# Side-chain changes in a minibinder against a Ciona collectin

The binder covered a largely hydrophobic helical face of Collectin-46-like from Ciona intestinalis, together with an adjacent strand and part of the C-terminal segment. All structures and outcomes described here are computed predictions, plausible but untested by experiment.

Target sequence: MLFKLVLALLLVFCAEAQDTRQILLTLSSVGNSEKGAQGPPGRPGRRGPPGLKGSSGPVGVLGPKGEKGECTTNSAFVNNAIQEMENRFSRLKNQMETLFQTGVKQINGISWFSAGNGYLYTTLPASNYQAANRSCAAIGARLAVAAPRNINITRRIGDHFGITSQHNWIGLNDIEQENTWVWENGERLLSSDANWSSGEPTNWNGQVVEDCVLLYHTGKWNDASCDYFNIPLCEMSVFDT

Starting binder sequence: SRAKLEKLLSQNSNAKFMLKQLLKYYQEKAKSSDGKEKEEAEKFAKLAKQDIKTAEENMAALRKLLALV

Predicted starting complex, target first:
């Protein structure tokens, strides 16, 4: 019911070159409390803040085109709306910061270690990579993708869990395509984020068996057989996708 | 732009899930604590509830935007 109403309103507004303001107001009323933040006065000189301008002026749309129907304002509206949603998520992240105090939190019978700023970690019984990945998922987590890319967080985790003689599965593999390392959140490994142990995986280019990654006590990474049994490092994080 | 909206939806969904875990933690801590510890846990539980509502509102808006793309 509400969906059909919103759709009908959009069609009418596009056809009349109506601005996207009505639609943004609708989205805002669902998701935004505007109090409090007063900040420095927005510089009026940020001209063209909406970026919708081109859509409203030139649409001159008209008539003969049966559809004007593409309504070129759609792209500008969508881009502005994406920016607003990015801002709203950034504010949510900042508001959540006080909830992630460093230390141990017991949640649903599991001891989670908070490393700070939105990351919770636990370990589970040793298993092969695929089983480790599934067991992290079963508790609402995943094999770690953020901690391995931050040496200070990795060090805190090592200090807390005492993994001096053990290696932990992390959420990095090249199972689908050799030498194409992908995190379990879908991101590709950037060379600036890499933390391989010396000699790893520099000459590696044909051993399909070592497609999974272990975090060592040093905070460095090694590739290893996905069939090995190692303790998973499970991570809950709001800040990655 | 569809990819960006889907990423934002996933980000808010992950935030909501984690906030629900923290809400449960602070609610249980408040029940088992006294004095200043209880008051702090109650404050954080309230903040977690507010942030859950924010995440839900963001997700609702993102779903509407995804229907337009």
């Amino acid at each position: 019911m509400l969906f059909k109403l919103v759709l009908a309103l959009l069609l009418v507004f596009c056809a009349e070159a109506q601005d996207t303001r009505q639609i943004l107001l609708t989205l805002s009323s669902v998701g935004n409390s505007e109090k409090g933040a007063q900040g420095p006065p927005g510089r009026p000189g940020r001209r063209g803040p909406p970026g919708l301008k081109g859509s409203s002026g030139p649409v001159g749309v008209l008539g003969p085109k049966g559809e004007k129907g593409e309504c070129t304002t759609n792209s500008a509206f969508v881009n502005n709306a994406i920016q607003e949603m990015e801002n709203r998520f950034s504010r949510l992240k900042n508001q959540m910061e006080t909830l992630f105090q460093t230390g141990v939190k017991q949640i649903n019978g599991i001891s989670w270690f908070s490393a700070g700023n939105g990351y919770l970690y636990t370990t589970l019984p040793a298993s092969n990579y695929q089983a480790a990945n599934r067991s992290c998922a079963a508790i609402g987590a995943r094999l770690a993708v953020a901690a391995p890319r931050n040496i200070n967080i990795t060090r805190r985790i090592g200090d807390h869990f005492g993994i001096t003689s053990q290696h932990n599965w992390i959420g990095l593999n090249d199972i689908e395509q050799e030498n194409t390392w992908v995190w379990e959140n879908g991101e590709r490994l950037l060379s600036s984020d890499a933390n391989w142990s010396s000699g790893e995986p520099t000459n590696w280019n044909g051993q399909v068996v070592e497609d999974c990654v272990l975090l060592y006590h040093t905070g460095k990474w090694n590739d290893a057989s996905c069939d090995y049994f190692n303790i998973p490092l499970c991570e809950m994080s709001v800040f990655d996708t | 732009s569809r990819a960006k909206l889907e990423k934002l939806l996933s980000q808010n969904s992950n935030a909501k899930f984690m906030l629900k875990q923290l809400l449960k933690y602070y609610q249980e801590k408040a029940k088992s604590s006294d004095g200043k510890e209880k008051e702090e846990a109650e404050k954080f539980a309230k903040l977690a509830k507010q942030d859950i509502k924010t995440a839900e509102e963001n997700m609702a808006a993102l779903r509407k935007l995804l229907a337009l793309v």

The 69-residue binder laid two helices along target Ile82, Met85, Phe89, Leu92, Met96, Leu99 and Phe100. Each variant was made from, and compared with, the reference: the best design up to that point, initially the starting sequence.

1. K4R/K64E was expected to leave affinity about the same and was not retained. On the binder's first helix, Arg4 kept the lysine's contact with target Ile82 and added a salt bridge to target Glu86. On the second, Glu64 lost the contact with target Leu27. The effects may have cancelled, or both may have been small.

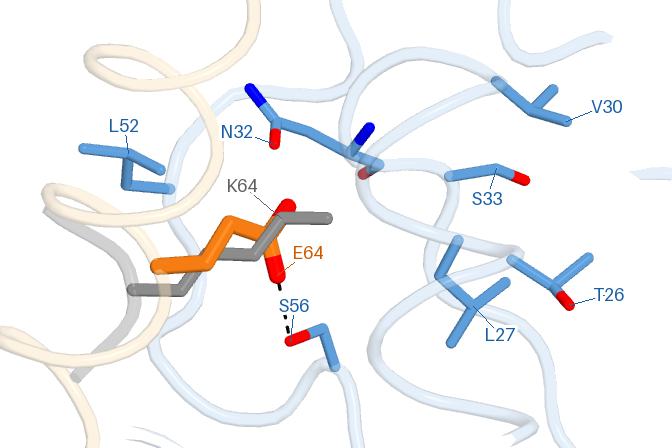
K64E near target Thr26, Leu27 and Val30, with the old side chain in gray, the new one in orange and target residues in blue. Throughout, dashed lines are the polar contacts of just the one model drawn; a bond that most other predictions lack is treated as absent in the text.

2. N58Y/A61I made little difference to predicted affinity, and the reference stood. Binder Tyr58 gave up the asparagine's hydrogen bond to target Arg88 but reached target Leu92, while binder Ile61 added target Thr26 to its neighbours. Broader packing perhaps only made up for the lost bond.

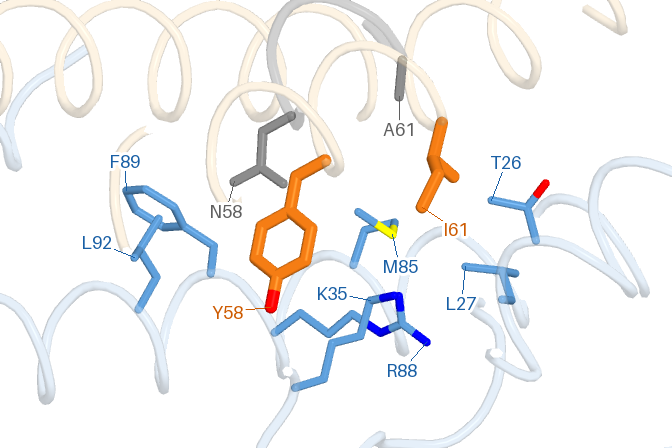
N58Y/A61I with target Thr26, Met85, Arg88 and Leu92.

3. T54W/N58Y was expected to reduce affinity greatly and was discarded. Binder Thr54 had rested against target Leu92, and binder Asn58 against target Met85 and Arg88, but the variant could not be placed reliably on the target. Because Tyr58 had been tolerated in variant 2, the bulky tryptophan, alone or with the tyrosine one turn away, probably crowded the interface.

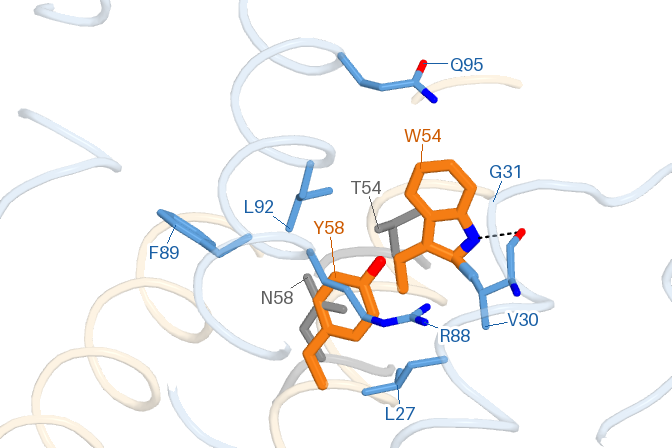
T54W/N58Y with target Arg88, Phe89, Leu92 and Gln95.

4. With M18Q/L68I, expected affinity hardly moved, so neither change was kept. Binder Met18 had touched target Phe100, Met236 and Val238, of which the more polar glutamine retained only Phe100. Binder Ile68 settled against target Phe77, which leucine had only grazed. The binder also shifted, gaining and losing contacts elsewhere in an apparently even exchange.

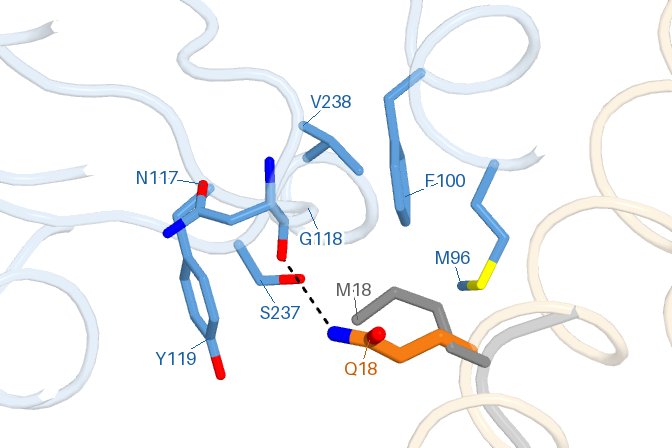
M18Q beside target Met96, Phe100 and Val238.

5. L5R/L22E was predicted to be neutral for affinity, leaving the reference in place. Binder Arg5 still met target Ile82 and reached Val78, while binder Glu22 stayed against target Phe100 and formed a salt bridge with Lys105. A shift of the binder broke hydrogen bonds to target Asn108 and Arg88, possibly offsetting the new charge pair.

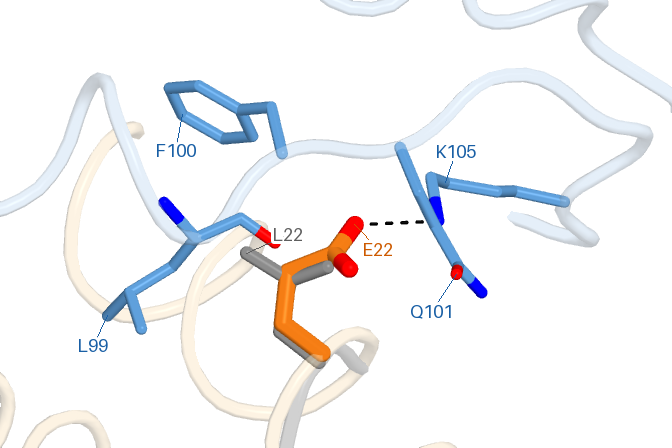
L22E near target Phe100 and Lys105, with the old binder laid onto the new pose.

6. For M18K/E57F, no appreciable change in affinity was expected, and the pair was dropped. Binder Lys18 made only glancing contact with target Met96 and Phe100, as might be anticipated for a charged group at a hydrophobic patch. In the shifted complex, binder Phe57 lay against target Ala37 and Arg88, which may have compensated for the lost methionine packing.

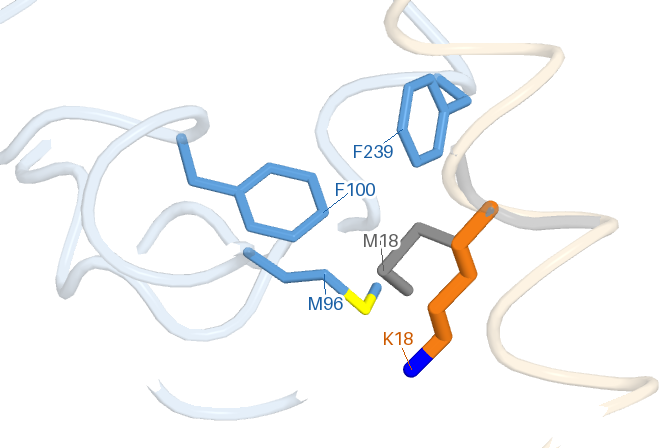
M18K near target Met96, Phe100 and Phe239, with the old binder superimposed on the new pose.

7. A15G/A61Q left predicted affinity essentially unchanged and was not adopted. Without its methyl group, binder position 15 scarcely reached target Met96, and binder Gln61 kept target Met85 but lost Leu27. Hydrogen bonds to target Asn108 and Arg88 also disappeared as the binder moved. The contacts did not explain why these losses cost so little.

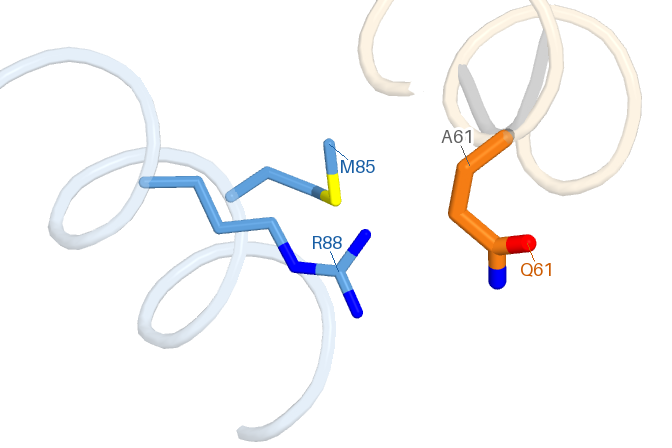
A61Q near target Met85 and Arg88, with the old binder overlaid on the new pose.

8. Q11M/N14Y was expected to enhance affinity and became the reference. Binder Asn14 had only brushed the target's C-terminal segment, whereas tyrosine lay across target Val238, Phe239 and Asp240 and hydrogen-bonded to the backbone of Ser237. Binder Met11 kept target Phe89 and added Asp240, and a shift brought binder Leu47 onto target Leu99. A ring offering both a broad surface and a hydroxyl plausibly suited this segment, although the two changes were not separated here.

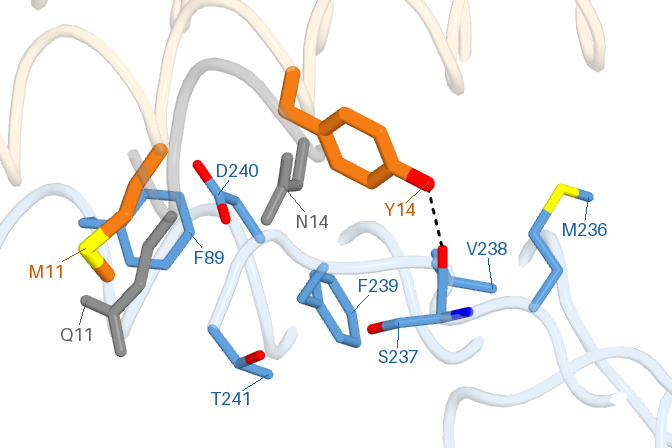
Q11M/N14Y with target Phe89 and the segment from Met236 to Thr241.

9. K4A/K64W was expected to match the new reference in affinity and was set aside. Binder Ala4 still touched target Ile82, and binder Trp64 still touched target Leu27. Elsewhere, a hydrogen bond to target Ser28 appeared and binder Leu65 left target Met85. Neither lysine seemed essential.

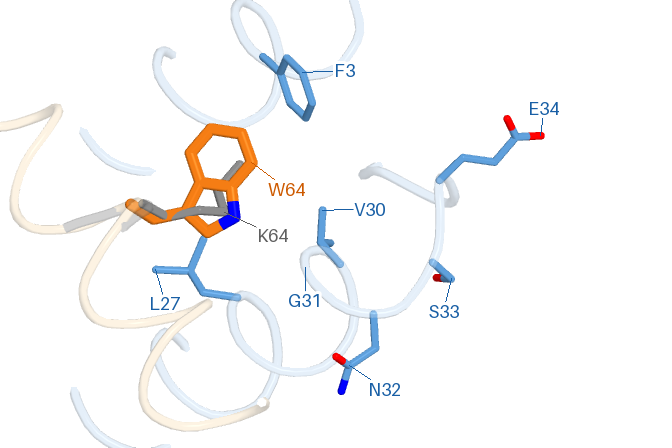
K64W among target Phe3, Leu27 and Val30.

10. Y14N/N58D lowered predicted affinity and was rejected. Restoring asparagine at binder position 14 removed the hydrogen bond to target Ser237 and nearly all of that position's packing. Binder Asp58 replaced a hydrogen bond to target Arg88 with a salt bridge, which did not rescue the variant. The result pointed to the value of Tyr14, though a cost from the aspartate could not be excluded.

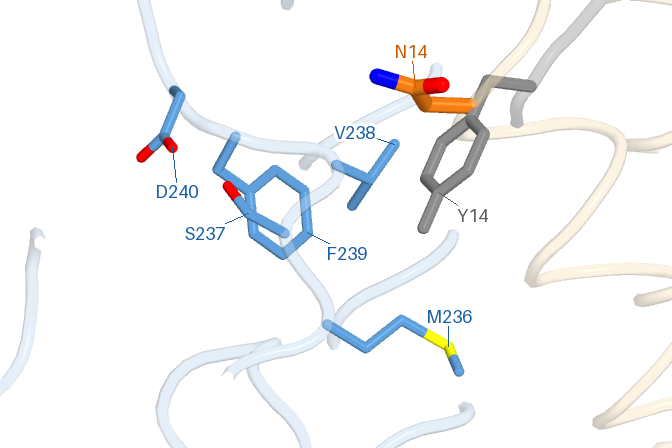
Y14N beside target Ser237, Val238, Phe239 and Asp240.

11. M11Q/L22M was expected to enhance affinity, and both changes were carried forward. Binder Leu22 had contacted target Leu99 and Phe100; in a shifted pose, the longer, flexible methionine spanned target Phe100, Lys105 and Ile107, perhaps usefully bridging helix and strand. Binder position 11 returned to glutamine, keeping target Phe89 but losing Asp240. Met11 was therefore dispensable, which strengthened the case for Tyr14 in variant 8.

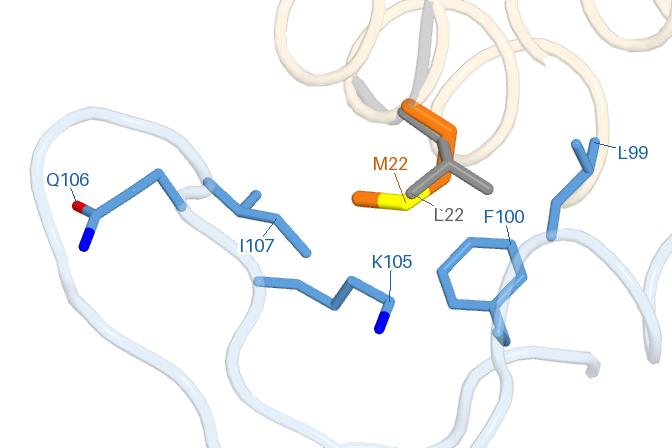
L22M near target Phe100, Lys105 and Ile107, with the old binder laid onto the new pose.

12. Q11L/Y14T brought a large fall in expected affinity, and the reference was retained. Binder Leu11 contacted target Phe89 and Asp240, much as methionine had. Binder Thr14 lost the backbone hydrogen bond and the packing from target Ser237 to Thr241. Like asparagine, threonine was probably too short to cover this segment.

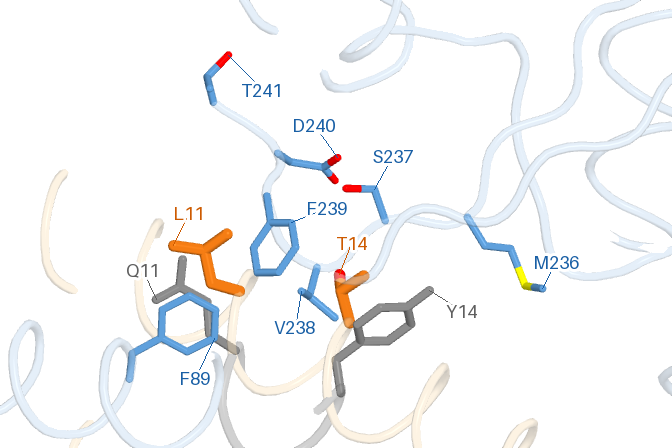
Q11L/Y14T with target Phe89, Ser237, Val238 and Asp240.

13. Q21T/E57V was expected to reduce affinity and was not kept. Binder Thr21 still met target Ile107, and binder Val57, like the glutamate, hardly reached target Arg88. The binder shifted, however, and its Met22 lost contact with target Ile107. That loss, or the poor helix propensity of both β-branched residues, may have contributed; contacts at the changed positions offered no explanation.

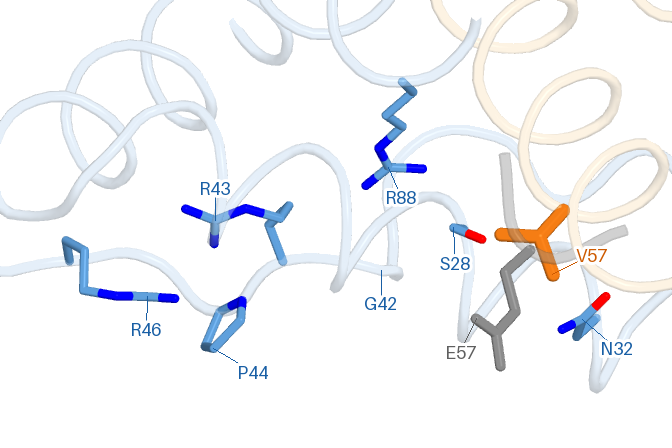
E57V near target Arg43, Pro44, Arg46 and Arg88.

14. After L66K/L68Q, predicted affinity was about the same, and the reference did not change. Binder position 66 made no lasting target contact as either leucine or lysine, and position 68 exchanged target Leu11 for Gln18 as the pose moved. These sites at the end of the second helix appeared tolerant of polar residues.

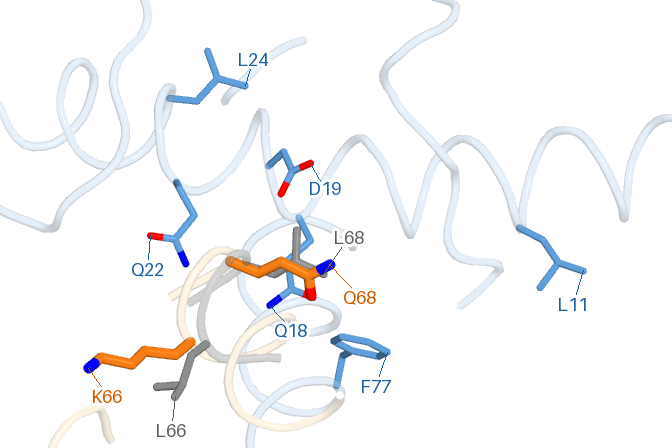
L66K/L68Q with target Leu11, Gln18 and Phe77.

15. R2T/L62V was expected neither to enhance nor to reduce affinity and was passed over. Binder position 2 had no persistent target partner before or after. The smaller binder Val62 still reached target Met85, which perhaps sufficed, although binder Asn58 lost its own contact with that methionine in the shifted complex.

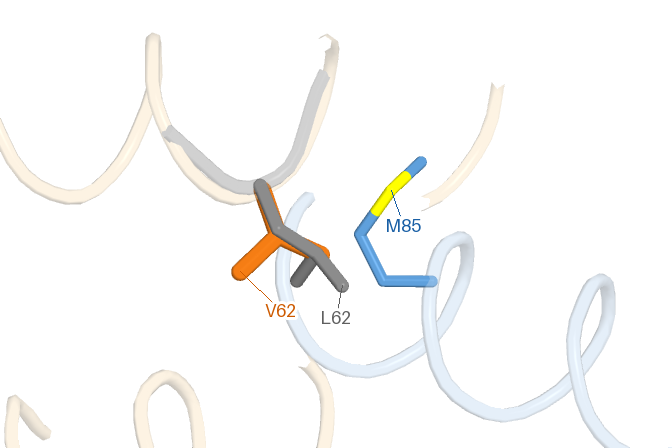
L62V beside target Met85, with the old binder superimposed on the new pose.

16. N12F/Y25F raised predicted affinity, making this variant the reference. Binder Asn12 had touched only target Phe89, whereas phenylalanine nestled among target Met85, Arg88, Phe89 and Leu92, a mostly hydrophobic surface suited to an aromatic ring. Binder Phe25 stayed against target Lys105 and Gln106 but, lacking the hydroxyl, lost a hydrogen bond to the backbone of Val104. As the binder shifted, its Asp51 gained a hydrogen bond to target Gln95, while its Thr54 and Ala61 lost their packing. Phe12 was the likelier source of the gain, but was not tested alone.

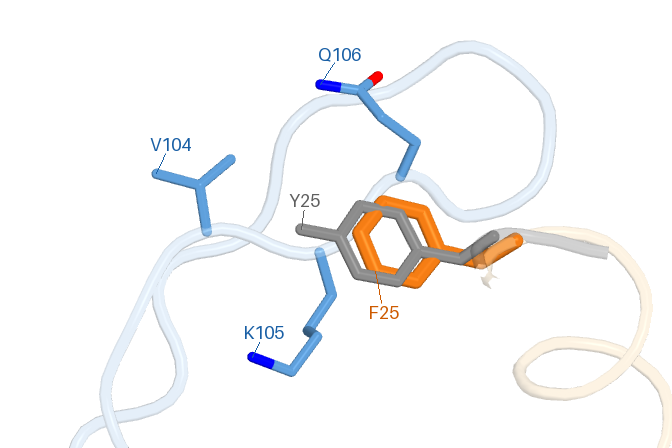
Y25F beside target Val104, Lys105 and Gln106.

17. Q21L/Y26Q was expected to reduce affinity sharply and was discarded. Binder Leu21 preserved the contact with target Ile107. Binder Tyr26 had both rested on target Leu99 and hydrogen-bonded to its backbone; glutamine did neither, bonding instead to the backbone of target Gly103. Losing the ring was a plausible cause, but binder Met22 also left target Ile107, as in variant 13, so replacing Gln21 may have mattered too.

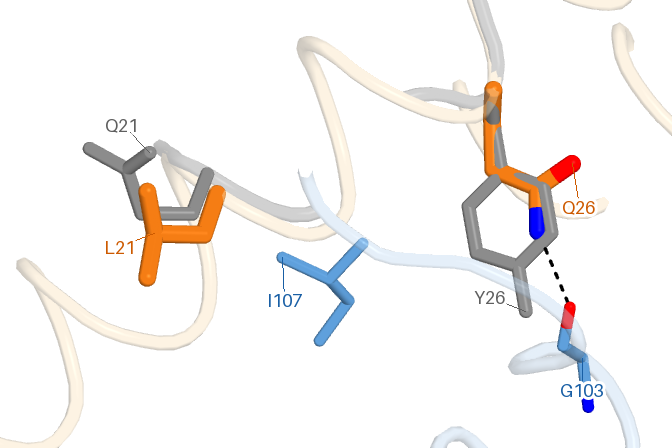
Q21L/Y26Q near target Gly103 and Ile107, with the old binder overlaid on the new pose.

The best design was variant 16, which differed from the start by N12F/N14Y/L22M/Y25F. Its interface was modelled with confidence, and its expected affinity was far higher than that of the starting binder.

Final binder sequence: SRAKLEKLLSQFSYAKFMLKQMLKFYQEKAKSSDGKEKEEAEKFAKLAKQDIKTAEENMAALRKLLALV

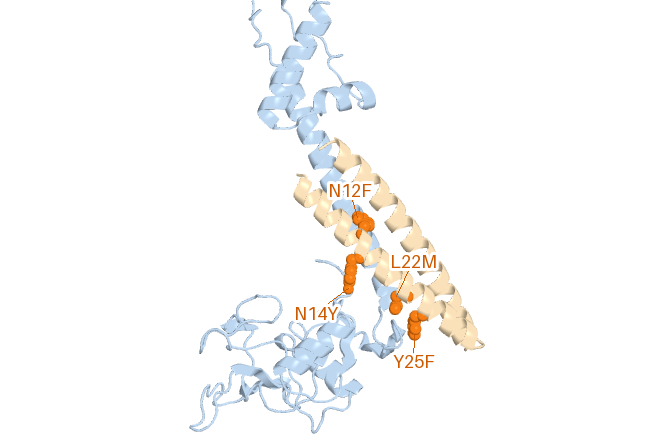
The final complex, with the target in pale blue, the binder in pale orange and the side chains of N12F/N14Y/L22M/Y25F as orange spheres.

Overall, the predictions favored large, mostly hydrophobic side chains along the binder's first helix, although every assignment rested on paired changes. Phenylalanine at position 12 covered the patch around target Phe89, and methionine at 22 linked target Phe100 to Ile107. Tyrosines at 14 and 26 combined packing with backbone hydrogen bonds, at the target's C-terminal segment and at its Leu99, respectively. At binder position 25, a ring without a hydroxyl sufficed. On the second helix, binder Asp51 and Asn58 supplied polar partners for target Gln95 and Arg88.

The predictions disfavored variants with smaller polar residues in place of binder Tyr14 or Tyr26, with Gln21 replaced, or with bulky aromatics at both 54 and 58. Variants that added salt bridges showed no net predicted gain, and positions near either end of the binder tolerated varied chemistry.